Biochemist: An arginine on one of the target's helices stands out at this site, with the binder's CDR2 lying against it. The target is a carbon monoxide dehydrogenase sequence, possibly a single domain, from unclassified Acidobacteriota, and the binder is a nanobody, numbered sequentially along its chain.

Target: MNLSGTYQLKIPRQQVWEALNDPEVLRQCTPGCKEMRPTGDDSYDVLMEVGVGSVKGRYTGKIQISDRVPGEQYKLAVTGKGSAGFVNAEGLIQLIEEGDETRIEYSGQAHVGGPVAGVGQRIMEGAAKFIVGQFFKGVEAAVLQAPEDSESGLA

Starting nanobody: QVQLQESGGGLVQAGGSLRLSCAASGGTSGIFLMAWFRQAPGKAREFAAGILLNDDITDYEDSVKGRFTISRDNAKNTMYLQMNSLKPEDTAVYYCAALRFDKNVGYGKPGFERYWGKGTQVTVSS

This is the structural model for those sequences.
């Protein structure tokens, strides 16, 4: 499955870059993420939950970031597995400066297996695009909330 | 909580038609995907048709493509499956499913919630 898309963020590129390299922003903005534990400088183990009440699906996964060009681009690799199946995805994330805003361009591939692979490819691609979109909207919201504590020192 | 209620199942002769409905109620804000799955006797539950609610993109399992049409009515929070040219192999329990995104699940963290209906029986006689 090939995935590509663009997102416009009303945030300067440097701030988007800093947010995407902030593990707390990643944890807060990743839908369904219950835990995100660093396993290296650019890698994480994640625990995800999907469901309501006593009917919950648990998924475990790994996130690896590589090939950074600071402020401009990086590669992302994601693996996940649970009762509904597995996913292996990799892609390139590019940040394009457009005045005071940033256009995100992403392109990549995902391989999906197990029971979830039985859904139609158009639906799976659309759902993936929706999920990626919600992530970036969350990142934008987190930056625009202006985390004043990050600038504070001991007074 | 989202609740999904299927209706419209029943017994029909081969070549006939049925229209299934799935009414969603409760906290339906944030549902972005709805789908029909079906489970034939002795088989796993399988995807039949789905619809993305933000842009009405639809998809179908190959064996139903051209015979089944998924649609929705946003005003009633209801999804439909029009099943034409029914075959005996379409006999199954049909389940409505929904996937909801909530930006504040679990004390302000974004998350997904998946819901299933109880199913409605469709039986196609030869």
């Amino acid at each position: 499955m090939n995935l590509s898309g663009t997102y416009q963020l009303k945030i300067p590129r440097q701030q988007v870059w800093e947010a995407l390299n902030d593990p707390e922003v990643l944890r807060q903005c990743t839908p369904g993420c219950k835990e995100m534990r660093p396993t290296g400088d650019d890698s994480y183990d994640v625990l995800m939950e999907v469901g309501v009440g006593s009917v919950k699906g648990r998924y475990t996964g790994k996130i690896q970031i590589s090939d950074r060009v600071p402020g401009e681009q990086y590669k992302l690799a994601v693996t996940g597995k649970g009762s509904a199946g597995f996913v292996n995805a990799e892609g390139l994330i590019q940040l394009i400066e457009e005045g005071d805003e940033t256009r995100i361009e992403y392109s990549g591939q995902a391989h999906v297996g197990g029971p979830v692979a039985g859904v139609g490819q158009r639906i799976m691609e659309g759902a993936a695009k929706f999920i990626v979109g919600q992530f970036f909207k969350g990142v934008e919201a987190a930056v625009l909330q202006a985390p004043e504590d990050s600038e504070s020192g001991l007074a | 909580q989202v609740q999904l209620q299927e209706s419209g199942g029943g017994l029909v002769q081969a070549g006939g038609s049925l229209r299934l409905s799935c009414a969603a109620s409760g906290g339906t804000s944030g549902i972005f995907l709805m789908a029909w799955f079906r489970q034939a006797p002795g088989k796993a539950r399988e995807f039949a048709a789905g619809i993305l609610l933000n842009d009405d993109i639809t998809d179908y399992e190959d064996s139903v493509k051209g015979r089944f049409t998924i649609s929705r009515d946003n005003a009633k929070n209801t999804m439909y499956l029009q099943m034409n040219s029914l075959k005996p192999e379409d006999t199954a329990v049909y389940y409505c499913a929904a996937l909801r995104f909530d930006k504040n699940v679990g004390y302000g963290k974004p998350g997904f919630e998946r819901y299933w209906g109880k199913g409605t029986q469709v039986t196609v006689s030869s």

Structural biologist: That is the target's Arg122, and nearby lies a largely nonpolar surface including Pro31, Ile123 and Phe130, met by the binder's CDR loops. All structures and binding effects here come from computation, not measurement.

Biochemist: The starting nanobody is the current lead. Is a candidate with Phe32Leu and Gly111Pro better, worse or the same?

Structural biologist: About the same, by prediction. In CDR1, leucine covers the target's Ala127 and Phe130 as phenylalanine does. In CDR3, proline rests on target Pro31, which glycine only grazes. The pose shifts, trading some contacts for others, and neither substitution is kept.

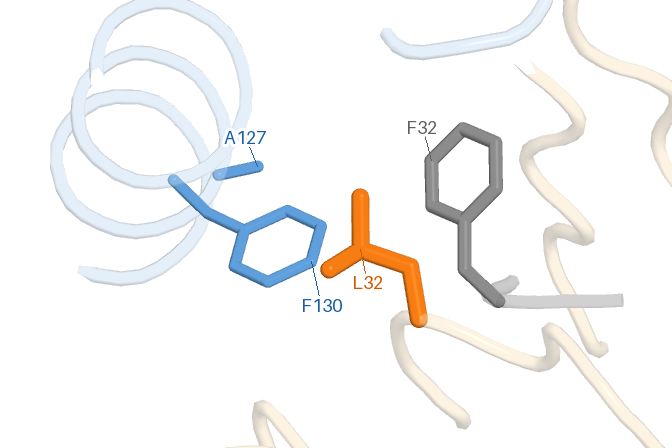
Phe32Leu beside Ala127 and Phe130, with the old side chain gray, the new one orange and target residues blue. Each close-up shows one of several predicted models, with close polar atoms joined by dashes; a bond that most other predictions lack is treated as absent in the text.

Biochemist: Would Phe101Asn hurt binding?

Structural biologist: Yes, it is predicted to hurt badly. This CDR3 ring lies against the target's Pro31, Phe130 and Gln134, and with asparagine no reliable pose emerges. A small polar amide probably cannot replace that broad nonpolar contact.

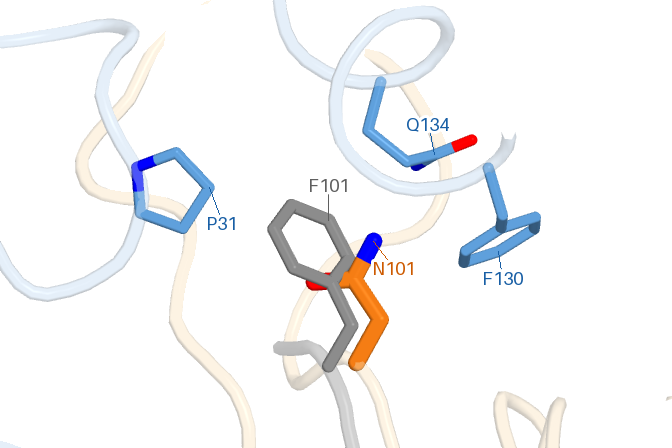
Phe101Asn with target Pro31, Phe130 and Gln134.

Biochemist: Does Glu113Asn leave binding unchanged?

Structural biologist: Yes, essentially unchanged in the model. Either side chain leans on the target's Val52, so the charge seems dispensable. The current lead stays.

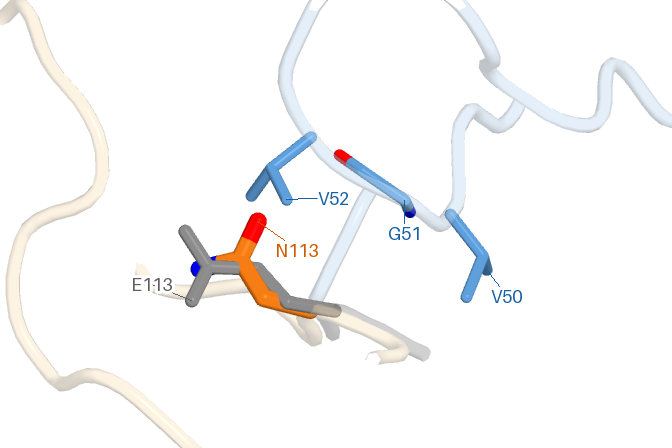
Glu113Asn near target Val50, Gly51 and Val52.

Biochemist: Briefly, how do Thr58Trp and Phe112His together change binding?

Structural biologist: They sharply erode predicted binding, leaving no trustworthy pose. In the current lead, Thr58 of CDR2 makes a backbone hydrogen bond to target Arg122, and Phe112 of CDR3 sits against target Pro31 and Ile131. Tryptophan's bulk or histidine's polarity could be responsible.

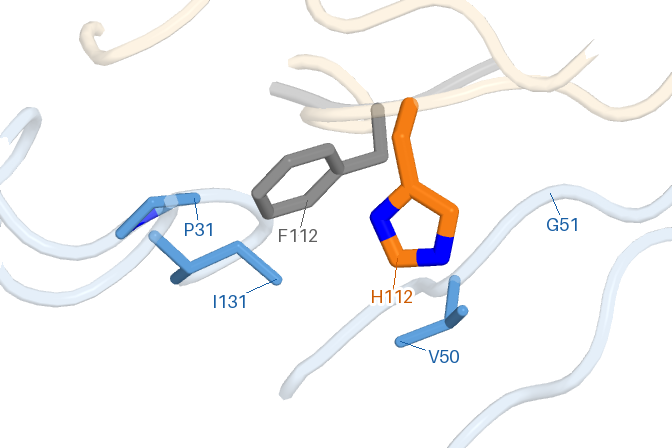
Phe112His among target Pro31, Val50, Gly51 and Ile131.

Biochemist: Would Thr58Tyr with Lys109Trp strengthen the grip?

Structural biologist: No, the modelled grip is far weaker, with no dependable pose. Replacing Lys109 removes a positive charge near the target's Arg27, but the pair adds two large rings. Both candidates with an aromatic at 58 fare poorly, though neither isolates it.

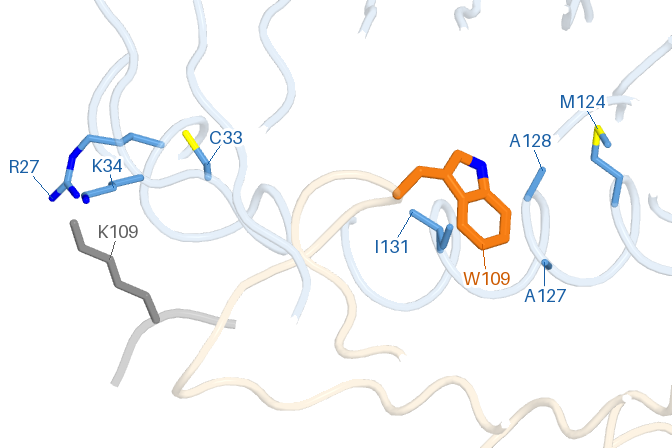
Lys109Trp laid onto the earlier pose, near target Arg27, Cys33, Lys34 and Ile131.

Biochemist: Is binding enhanced by Gly50Asp and Phe101Val?

Structural biologist: No, it is predicted to be greatly diminished, and the pose is uncertain. The binder's Gly50 just brushes target Ile123, so aspartate may put a charge against a nonpolar surface. Valine, although hydrophobic, probably lacks the reach of Phe101. Either could do the damage.

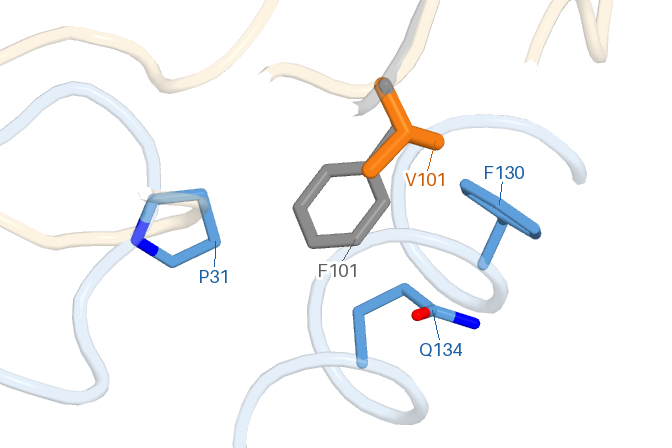
Phe101Val laid onto the earlier pose, with target Pro31, Phe130 and Gln134.

Biochemist: How does Tyr107Thr with Arg114Leu compare?

Structural biologist: Better, by prediction, and it becomes the current lead. Neither tyrosine nor threonine at 107 holds a steady target contact. Arg114 skims the target's Gly51, and leucine has no stable contact here. The contacts don't explain the gain, although an effect on CDR3's shape is possible.

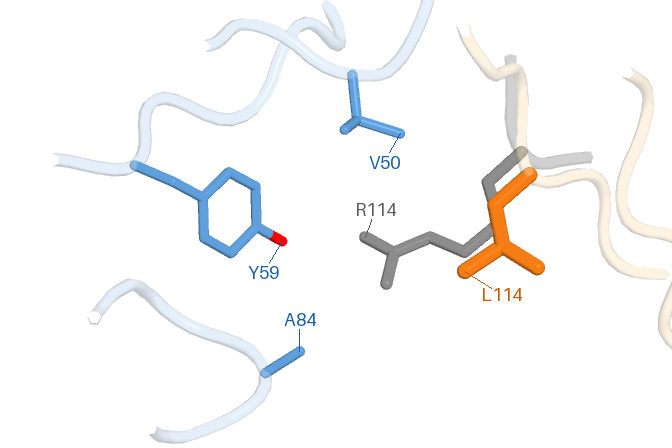
Arg114Leu with target Val50, Tyr59 and Ala84.

Biochemist: Would Asp59Trp hurt how the binder sticks?

Structural biologist: Yes, it is expected to hurt. In CDR2, Asp59 nestles against the target's Gly120, Arg122 and Ile123 and hydrogen-bonds to the backbone of Gln121 and Arg122. Tryptophan, in a different pose, keeps a bond to Arg122 and touches Gly126, but loses the Gln121 bond and the Gly120 and Ile123 contacts. A compact carboxylate likely suits this exposed backbone better.

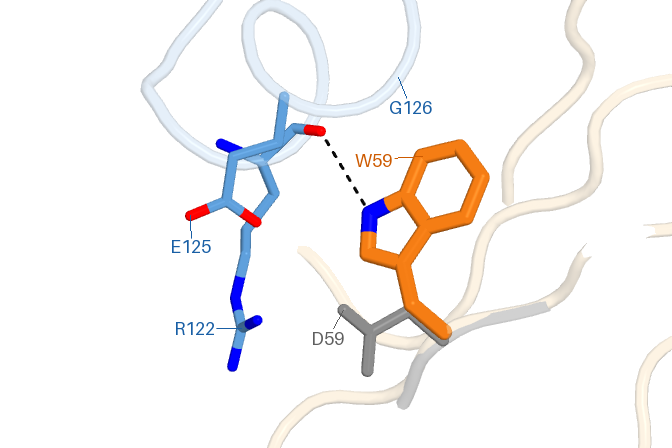
Asp59Trp with target Arg122, Glu125 and Gly126, the old binder laid onto the new pose.

Biochemist: Do Phe112Leu and Glu113Asn leave binding unchanged?

Structural biologist: No, computed binding goes up, and both join the current lead. Leucine keeps the contact with target Pro31 and the backbone hydrogen bond to Gly51, while touching Val50 instead of Ile131. Asn113 leaves target Val52 and barely reaches Gly51. Since Glu113Asn alone is neutral in the starting nanobody, leucine's fit is the likelier cause, though the background differs.

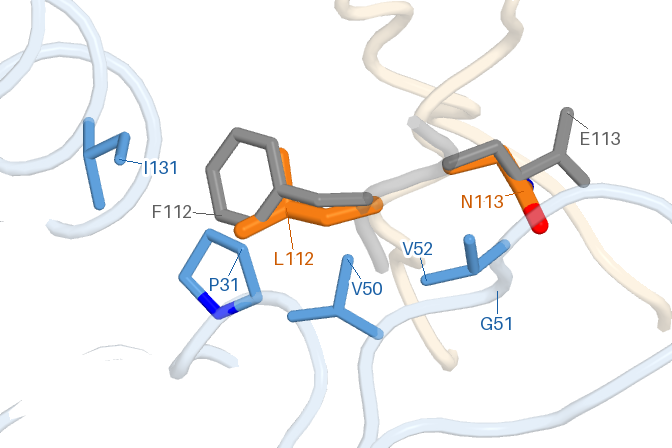
Phe112Leu and Glu113Asn with target Pro31, Val50, Gly51, Val52 and Ile131.

Biochemist: What does Lys109Arg do to binding?

Structural biologist: It leaves predicted binding about as is, and is not kept. Lysine sits near the target's positive Arg27 and Lys34 and hydrogen-bonds to the Cys33 backbone. Arginine loses that bond but stays close only to Arg27, so the effects may cancel.

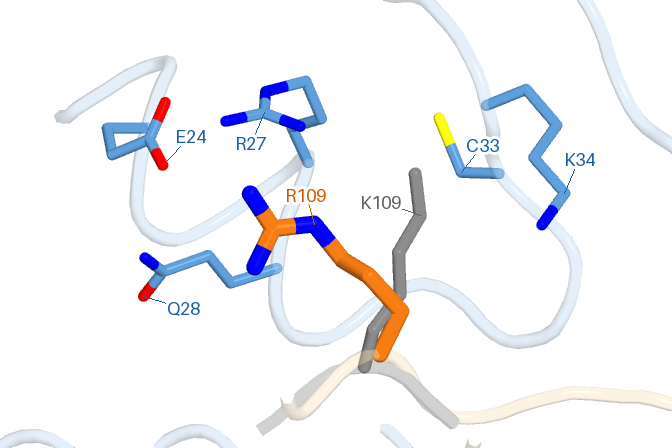
Lys109Arg near target Arg27, Cys33 and Lys34.

Biochemist: Would Gly108Tyr with Leu112Trp tighten the hold?

Structural biologist: No, the predicted hold is much weaker. Tyrosine, like glycine, hardly meets the target's Gln28. Tryptophan adds contact with target Ile131, but the backbone bond to Gly51 disappears, and the binder's Pro110 comes off target Cys29. The added bulk may displace the loop, though the two substitutions can't be separated.

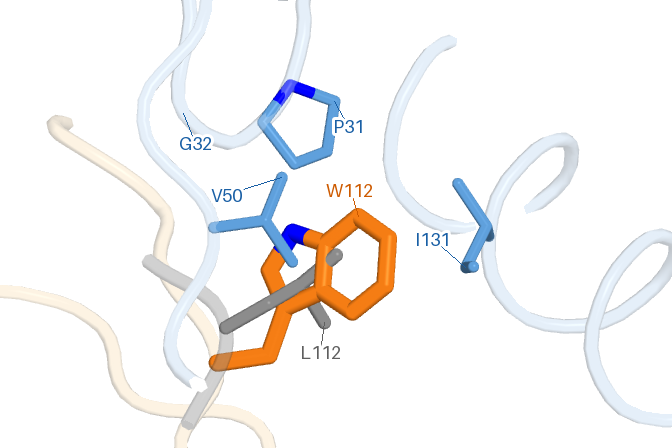
Leu112Trp among target Pro31, Gly32, Val50 and Ile131.

Biochemist: Is binding enhanced by Asn113Gln?

Structural biologist: No, it is essentially unaltered in the prediction. The longer amide rests more fully on the target's Gly51 without evident benefit, so asparagine stays.

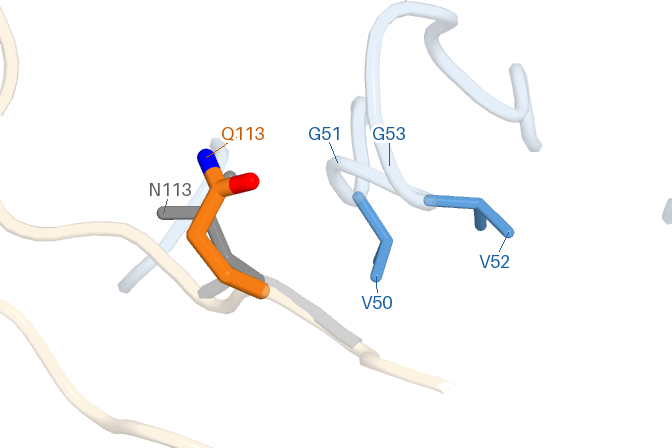
Asn113Gln beside target Val50, Gly51, Val52 and Gly53.

Biochemist: Is Gly108Ser better, worse or the same?

Structural biologist: Predicted to be about the same, so glycine stays. The slight contact at 108 moves from target Gln28 to Lys56, and the binder's Pro110 exchanges target Cys29 and Pro31 for Gly51 and Lys56. Binder Lys109 also leaves target Arg27. This stretch may have more than one workable seat.

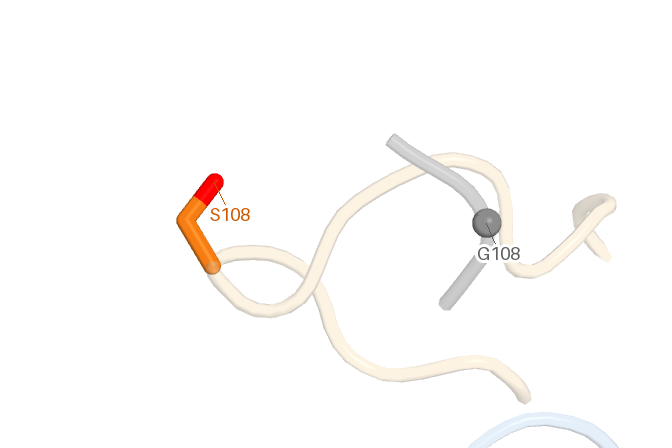
Gly108Ser, the old binder laid onto the new pose, with no target residue close enough to draw.

Biochemist: Would Gly50Phe with Lys109Glu hurt?

Structural biologist: Yes, severely, according to the model. Phenylalanine reaches the target's Arg122, Ile123 and Gly126, but the pose is different. Glutamate might seem suited to target Arg27 and Lys34, yet it ends up near the like-charged Glu49, without lysine's bond to Cys33. Perhaps the ring forces the move, but neither substitution is tested alone.

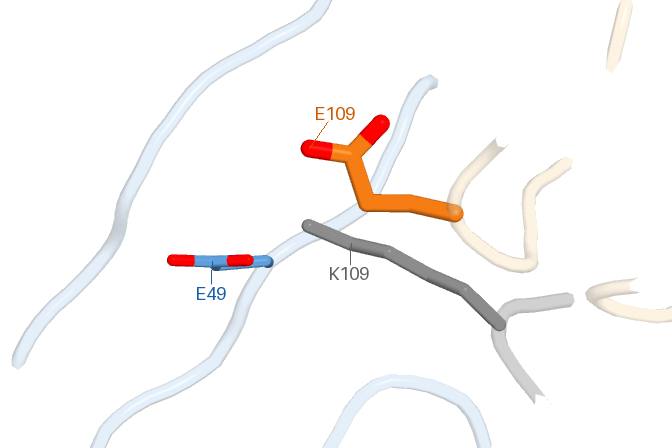
Lys109Glu near target Glu49, the old binder laid onto the new pose.

Biochemist: Does Asp102Tyr leave binding unchanged?

Structural biologist: No, predicted binding rises, and this candidate becomes the current lead. Neither residue touches the target steadily, so the contacts offer no explanation. An indirect effect on the neighboring Phe101 in CDR3 is only a guess.

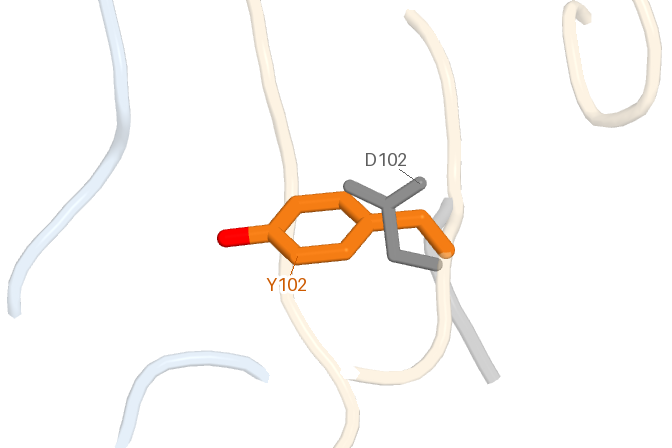
Asp102Tyr, with no target residue close enough to draw.

Biochemist: How does Ile57Thr change binding?

Structural biologist: It leaves computed binding much as it is. Both branched side chains lie along the target's Arg122, so the smaller one apparently suffices. Isoleucine stays.

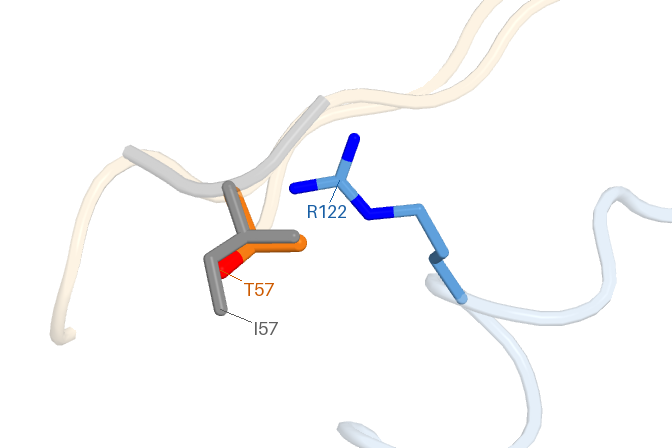
Ile57Thr against target Arg122.

Biochemist: Would Ile57Glu with Pro110Leu strengthen the grip?

Structural biologist: No, the predicted grip weakens, and the current lead stays. Glutamate replaces nonpolar contact with a salt bridge to target Arg122. Leucine preserves proline's contacts with target Cys29 and Pro31 and its backbone bond to Gly32. The contacts don't explain the loss; shedding water from the charges or losing proline's rigidity might.

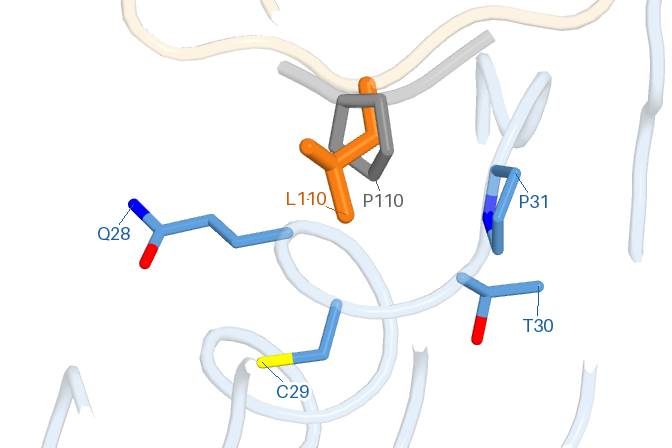
Pro110Leu beside target Gln28, Cys29, Thr30 and Pro31.

Biochemist: Which design comes out best overall?

Structural biologist: The one carrying Asp102Tyr, Tyr107Thr, Phe112Leu, Glu113Asn and Arg114Leu, all in CDR3. It is predicted to bind far better than the start, with a confidently modelled interface.

Final nanobody: QVQLQESGGGLVQAGGSLRLSCAASGGTSGIFLMAWFRQAPGKAREFAAGILLNDDITDYEDSVKGRFTISRDNAKNTMYLQMNSLKPEDTAVYYCAALRFYKNVGTGKPGLNLYWGKGTQVTVSS

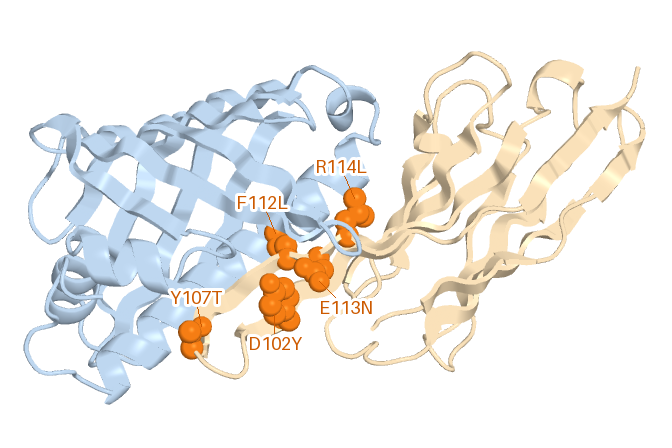
The final complex, with the target pale blue, the binder pale orange and side chains that differ from the start as orange spheres.

Biochemist: So what does this target want from a binder?

Structural biologist: The predictions favor a compact aspartate at binder position 59, bonding to the target backbone at Gln121 and Arg122, flanked by Thr58 and by isoleucine or threonine at 57. Binder Phe32, Leu33, Phe47 and Leu52 supply nonpolar cover from target Val119 to Phe130.

In CDR3, they favor phenylalanine at 101 against target Pro31 and Phe130, and a medium hydrophobic side chain, leucine, at 112. The final model also pairs backbones: binder Pro110 with target Gly32, Leu112 with Gly51, and Leu114 with Gly51 and Gly53. Position 113 tolerates several polar residues, while Tyr102 and Thr107 come with predicted gains despite making no steady contact.

The predictions argue against shrinking Phe101 or putting tryptophan at 59. Less certainly, since these come in pairs, they disfavor replacing Gly50 or placing large rings at 58, 108, 109 or 112. An added contact or salt bridge is no guarantee of better predicted binding.